Interviewer: How does a nanobody grip a surface where greasy helical side chains lie among charged groups and loops? That is the problem at this site on FliS, a flagellar secretion chaperone from Eubacteriales.

The target sequence is MNNAFSAYKKQSVTTLTPGEIVVRLYQEAERQLNRASYYIPLKNYEETNKALIKAQDVINALRSCLDMKIPVSKNLDSLYEYFNREIVEANVKKDKAKVDALLPMIAELREAFTEINSMSKEQMEAQEKSAQPAMQEQA

The starting nanobody is EVQLVESGGGLVQPGRSLTLSCAASGFTVSSYIMGWYRQAPGKQRELVAAIAGSFTLYADSVKGRFTISRDNAKNSIYLQMNSLRPEDTALYYCAAFNLFSSLDYWGQGTQVTVSS

Predicted complex (target, then binder):
């Protein structure tokens, strides 16, 4: 039990911050990939195409919002490009396995951003109380 | 210098419509996650709508009534608010975020009051 730490995380989840919008975008990509995964074996290629195109649109939206001045953005941009290529190939081949292989990778990103946003909220709240910036920068 | 300037608020009767505008300078709206937030007296600030690339997100309480849009040529976003209700009364803020920035840009807000 994380005591006050857990209480802050619970309160933060009830409000949508900028970082939580990013998490919602990853969730939307996952939803569309899951829809494609469901429709492919049913041979419902109209719904498969719609879902995979929407997943691409979400990935492209995330890509368009990268700040390339931040070093990790180069790595993330390359990863988004890879996702786009794999989604296109999965759609052309109607390949459920390719769709399913993307899901854990996108989930890892969603979980990473979820953790970053929770830590950022706690750091900002602690910083405001202590009047000290980035008190965890040396950790 | 980054600025976000909201306009279009006012006093309206329930069931009527308003369009909020947010003009941005110092950055390109198409390269940011853009959002409308609102805060009613005594309540927490809440997300109303967001737009990133071609995707839009809405709070459940406004789905089907509100529409967010972006005009890249005017570097602006809009919130079309239809079928307004008294519970939509709030100070509405325009905001801009990128994926990793801890720096968020916020406007000063525009008041919307829905009252008989």

Designer: Every structure and binding change here is a computer's estimate, not a measurement. Numbering runs sequentially along each chain, without an antibody scheme. Each design edits the baseline, the best nanobody so far, and only improvements carry forward.

Interviewer: Does the binder attach better after p.Gly53Leu/p.Leu99Asp?

Designer: No, it is predicted to attach less well. Binder Leu99 nestles against FliS Val22, Cys65 and Leu66, so aspartate plausibly puts charge in a greasy spot. No reliable pose emerges, though, and either edit could be responsible.

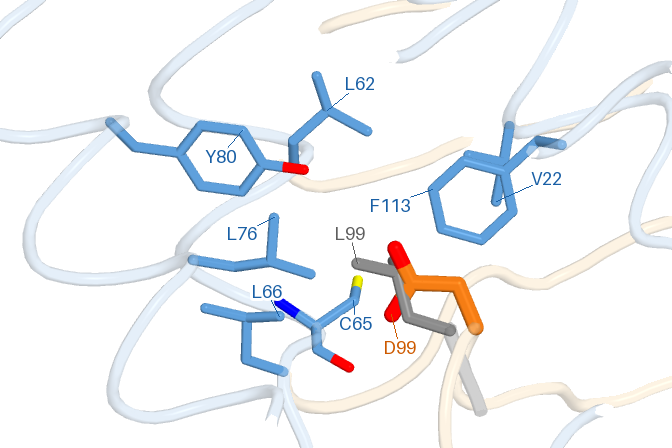
Binder edit p.Leu99Asp, old side chain gray and new orange, with FliS residues including Val22, Cys65 and Leu66 in blue. These views use one predicted model apiece and draw its polar contacts as dashes; the description keeps to bonds found in a majority of the models.

Interviewer: True or false: p.Ile33Thr/p.Gly53Leu boosts affinity.

Designer: False; predicted affinity falls sharply. Binder Ile33 rests on FliS Ile21 and Cys65, while Gly53 grazes the target. Added polarity at 33 or crowding at 53 might hurt, but there is no dependable pose to inspect.

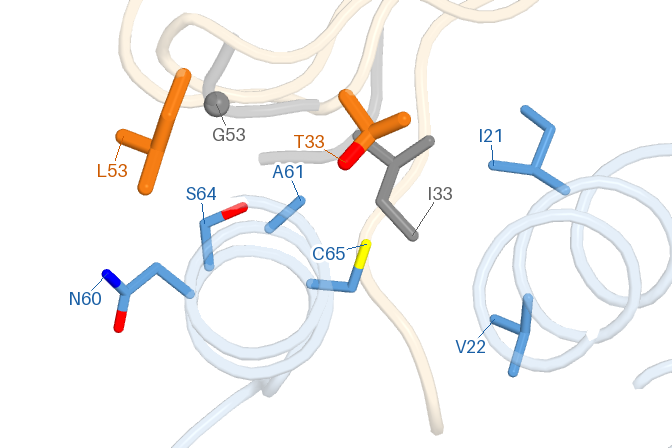
p.Ile33Thr/p.Gly53Leu near FliS Ile21, Ala61, Ser64 and Cys65.

Interviewer: Could p.Tyr32Met/p.Gly53Trp cost some grip?

Designer: Yes, the modelled grip loosens. Position 32 still just brushes FliS Cys65, while the tryptophan gains contact with FliS Asn60, Ala61 and Ser64. Those contacts don't explain the loss.

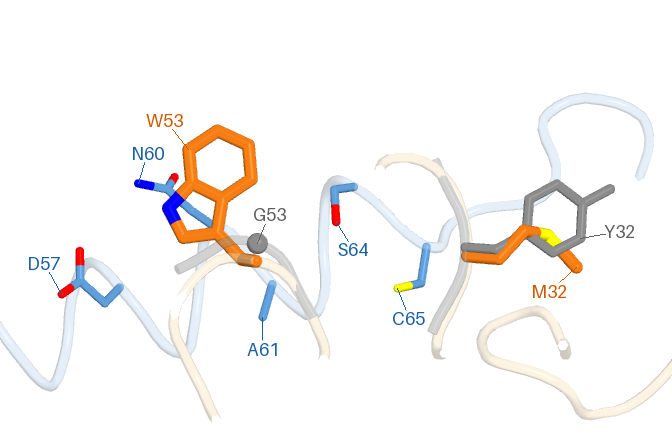
p.Tyr32Met/p.Gly53Trp near FliS Asn60, Ala61, Ser64 and Cys65.

Interviewer: Can I order p.Ser30Asn/p.Phe55Val without worrying about losing binding?

Designer: Yes, binding is expected to improve, and both edits enter the baseline. In CDR2, valine keeps FliS Leu25 and trades its Glu28 for Asp57, Val58 and Ala61, suggesting a snugger fit. Position 30 stays peripheral, and binder Tyr37 loses a hydrogen bond to the FliS Leu16 backbone. Neither edit is isolated.

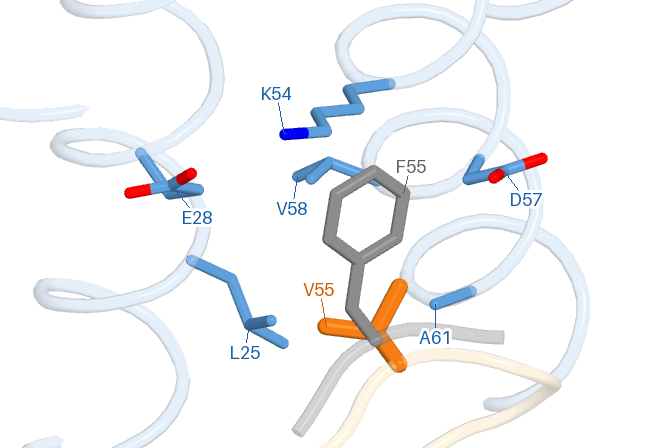
p.Phe55Val near FliS Leu25, Glu28, Asp57, Val58 and Ala61.

Interviewer: Does p.Val55Thr/p.Phe97Trp make a better binder?

Designer: No, a far worse one in the prediction. Threonine resembles valine in shape but adds a hydroxyl, and retains only FliS Leu25. Position 97 still meets FliS Pro18 and Ile21, so I suspect the threonine, without proof.

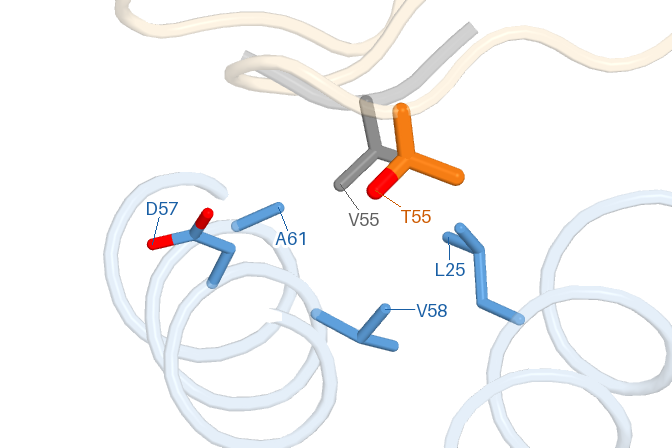
p.Val55Thr near FliS Leu25, Asp57, Val58 and Ala61.

Interviewer: Is attachment better after p.Tyr32Arg/p.Asp104Ser?

Designer: No, it is computed to be about as before. Position 32 remains marginal, 104 leaves FliS Pro18, and binder Tyr58 gains a backbone hydrogen bond to FliS Arg24.

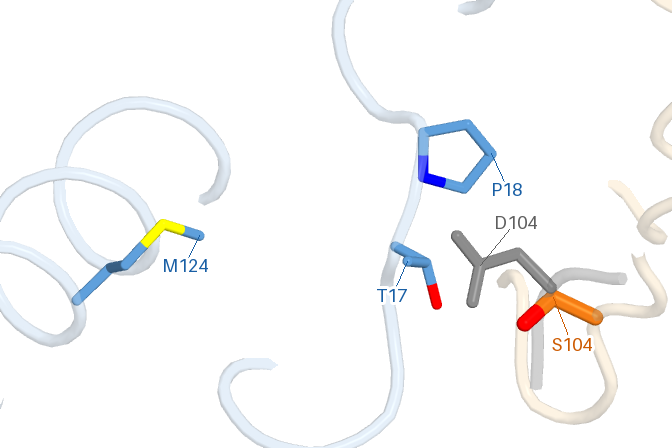
p.Asp104Ser near FliS Thr17 and Pro18.

Interviewer: True or false: p.Asp104Ser alone boosts affinity.

Designer: False; predicted affinity stays level. Aspartate leans on FliS Pro18, whereas serine merely skims FliS Leu16, so that contact and the charge seem dispensable.

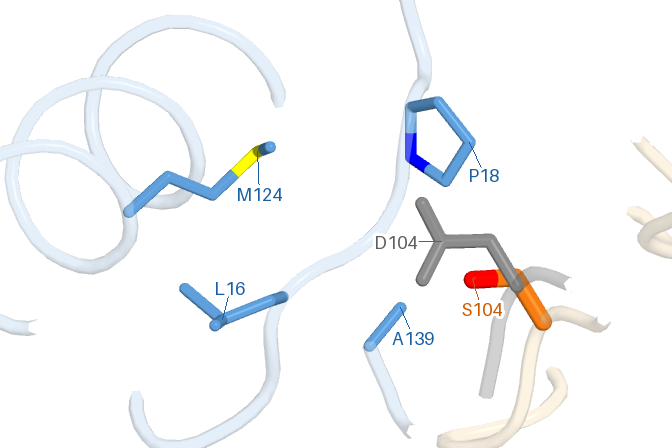
p.Asp104Ser near FliS Leu16 and Pro18.

Interviewer: Could p.Phe97Met weaken the grip?

Designer: No, the modelled grip stays as before. Methionine covers FliS Pro18 and Ile21 as phenylalanine does, suggesting that this CDR3 position needs no aromatic ring.

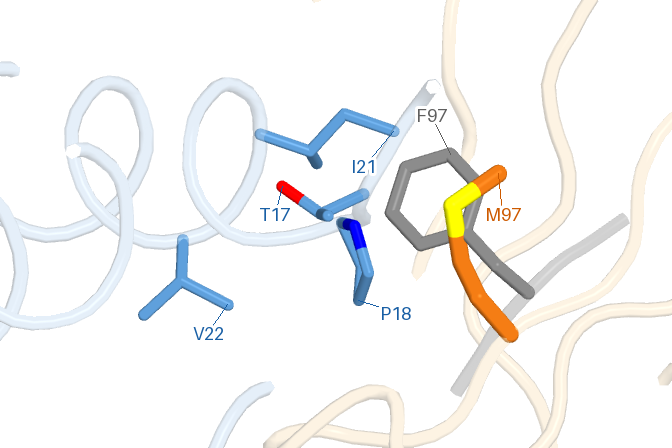
p.Phe97Met near FliS Pro18 and Ile21.

Interviewer: Can I order p.Ser102Phe/p.Asp104Ser without sacrificing binding?

Designer: Yes, binding is expected to hold steady. The edited residues release FliS Thr15 and Pro18, but the pose shifts, bringing binder Phe97 onto FliS Thr17 and binder Trp106 onto FliS Leu16, perhaps in compensation.

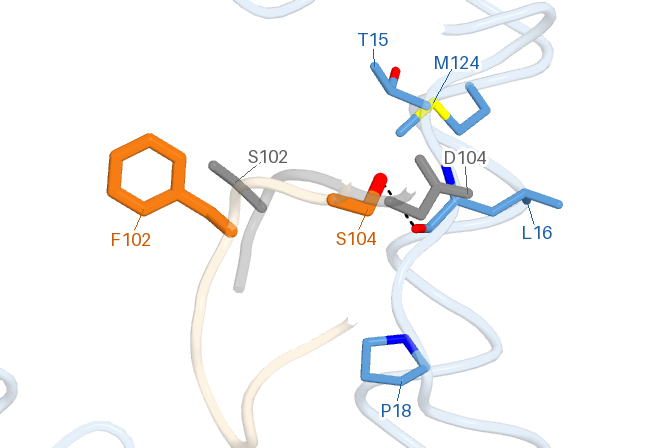
p.Ser102Phe/p.Asp104Ser near FliS Thr15, Leu16 and Pro18.

Interviewer: Does p.Ala52Met/p.Leu103Met improve the binder?

Designer: No, it is predicted to be worse. Binder Met52 presses on FliS Leu25, Ala61 and Cys65, which alanine scarcely reaches, and 103 loses a faint touch on FliS Leu16. Crowding is possible, but the contacts don't settle it.

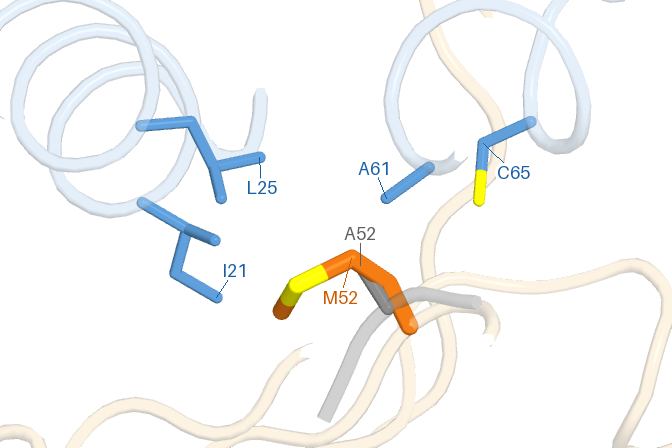
p.Ala52Met near FliS Leu25, Ala61 and Cys65.

Interviewer: Would you say it attaches better after p.Asn98Gln/p.Asp104Ser?

Designer: Yes, computed attachment improves, and both edits join the baseline. Glutamine, one carbon longer, settles against FliS Cys65, Leu66 and Asp67, where asparagine makes only glancing contacts. The pose shifts, adding contacts with FliS Glu20, Ile21 and Arg24. Since the serine alone is neutral, glutamine probably drives the gain.

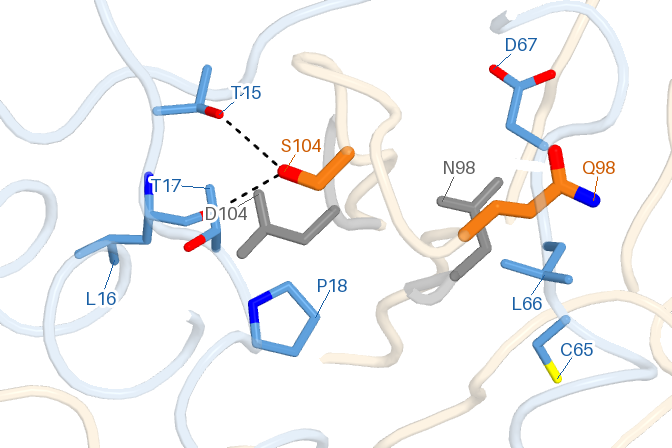
p.Asn98Gln/p.Asp104Ser near FliS Pro18, Cys65, Leu66 and Asp67.

Interviewer: True or false: p.Gly53Asn/p.Val55Leu raises affinity.

Designer: False; predicted affinity drops steeply. Asparagine reaches FliS Ala61, but position 55 loses FliS Leu25 and binder Leu57 leaves FliS Ile21. The combined bulk may keep CDR2 from seating well.

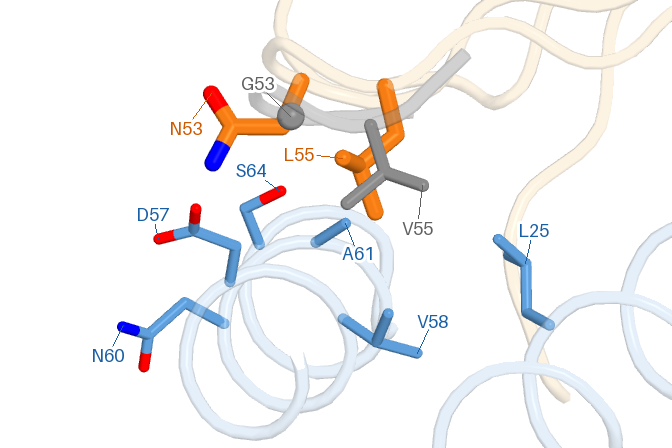
p.Gly53Asn/p.Val55Leu near FliS Leu25, Val58 and Ala61.

Interviewer: Could p.Phe100Leu cost some grip?

Designer: No, the modelled grip tightens, making this the baseline. Leucine gives up FliS Ile70 but keeps its Leu66, Val72, Ser73, Leu76 and Phe113. Binder Leu99 gains FliS Tyr80, while framework Tyr37 and Leu47 gain FliS Ile21 and Arg24, respectively. A smaller hydrophobe may let its neighbours settle closer.

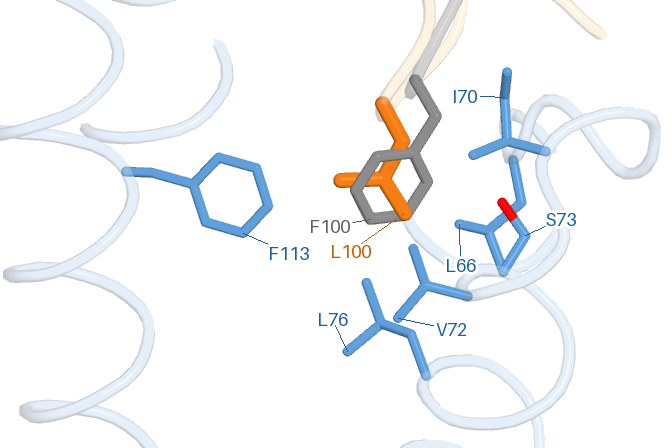
p.Phe100Leu near FliS Leu66, Val72, Leu76 and Phe113.

Interviewer: Can I order p.Tyr32Lys/p.Leu57Phe without risking binding?

Designer: No, a large drop is expected. Position 32 still grazes FliS Cys65, and 57 keeps FliS Arg24 and Leu25. However, the pose shifts and both new framework contacts disappear, perhaps to accommodate the ring.

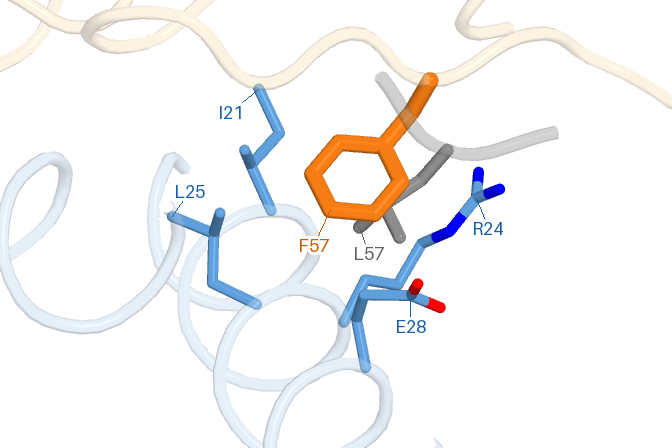
p.Leu57Phe near FliS Arg24 and Leu25.

Interviewer: Does p.Val55Tyr/p.Ala59Arg make a better binder?

Designer: No, a worse one by prediction. Tyrosine reaches FliS Glu28 and keeps its Val58, but abandons its Leu25, Asp57 and Ala61, suggesting the ring is too large. Position 59 hardly meets FliS Arg24 either way.

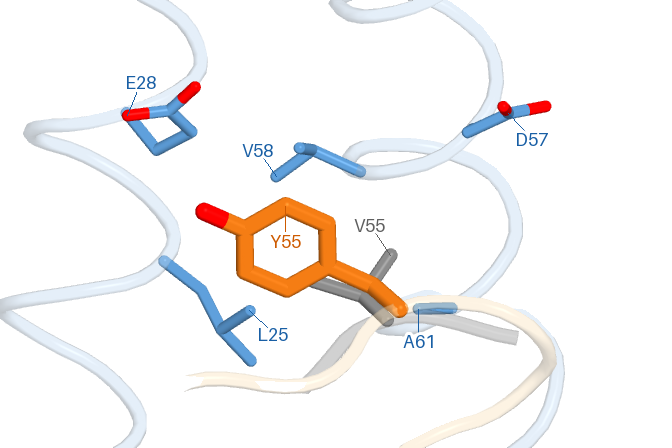
p.Val55Tyr near FliS Leu25, Glu28 and Val58.

Interviewer: Does it attach better after p.Phe97Gly?

Designer: No, about as before in the model. Phenylalanine covers FliS Pro18, Ile21 and Val22, while glycine only brushes the proline. The pose shifts and binder Ile33 picks up that proline, possibly offsetting the loss.

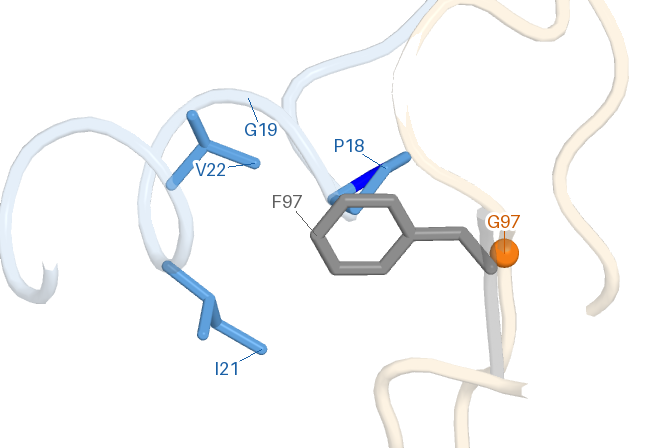
p.Phe97Gly near FliS Pro18, Ile21 and Val22.

Interviewer: True or false: p.Val55Thr/p.Leu57Tyr boosts affinity.

Designer: False; computed affinity goes down. Tyrosine hydrogen-bonds to FliS Arg24 but leaves FliS Leu25, the only contact threonine keeps. The pose shifts and framework contacts go too, so the new bond apparently cannot repay the lost packing.

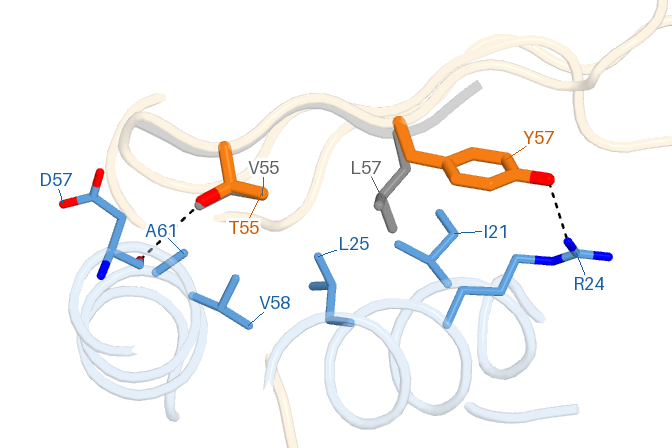
p.Val55Thr/p.Leu57Tyr near FliS Arg24, Leu25 and Val58.

Interviewer: Could p.Ile33Thr/p.Phe97Trp loosen the grip?

Designer: Yes, the predicted grip loosens. Threonine keeps FliS Ile21 and Cys65 but offers less nonpolar surface. Tryptophan leaves FliS Ile21 and adds its Thr17 and Gly19. Poorer burial of that isoleucine could involve either edit.

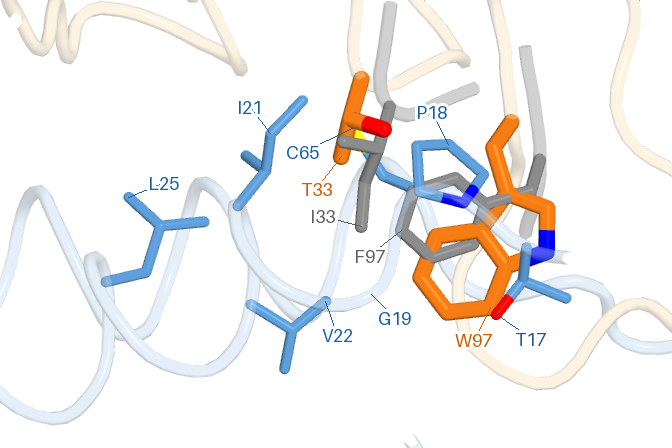
p.Ile33Thr/p.Phe97Trp near FliS Pro18, Ile21 and Cys65.

Interviewer: Which design is best overall?

Designer: The one carrying p.Ser30Asn/p.Phe55Val/p.Asn98Gln/p.Phe100Leu/p.Asp104Ser. It is predicted to bind far better than the start, with a confidently modelled interface.

Its sequence is EVQLVESGGGLVQPGRSLTLSCAASGFTVNSYIMGWYRQAPGKQRELVAAIAGSVTLYADSVKGRFTISRDNAKNSIYLQMNSLRPEDTALYYCAAFQLLSSLSYWGQGTQVTVSS

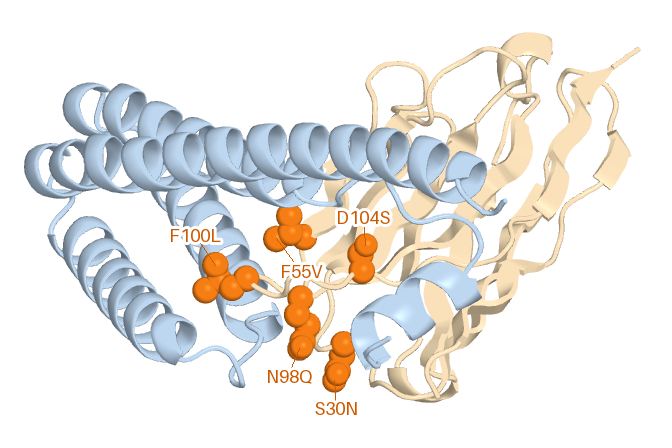
The final complex, with FliS pale blue, the binder pale orange and side chains that differ from the start as orange spheres.

Interviewer: What does this target want from a binder?

Designer: The predictions favor moderately sized aliphatic side chains. In CDR3, Leu99 and Leu100 cover the greasy patch around FliS Leu66 and Phe113, with binder Gln98 alongside. Backbone hydrogen bonds tie binder Leu99 to FliS Cys65 and Asp67. Binder Ile33, Tyr37, Leu47 and Ala50 surround FliS Ile21, while compact Val55 and Leu57 of CDR2 share FliS Leu25. Binder positions 97 and 104 tolerate smaller residues.

They disfavor charge at binder position 99, threonine at 33 or 55, and extra bulk at 52, 53, 55 or 57, though all those warnings come from paired edits. Adding contacts at one position is not enough; the favored side chains seem to be those that let the surrounding interface fit too.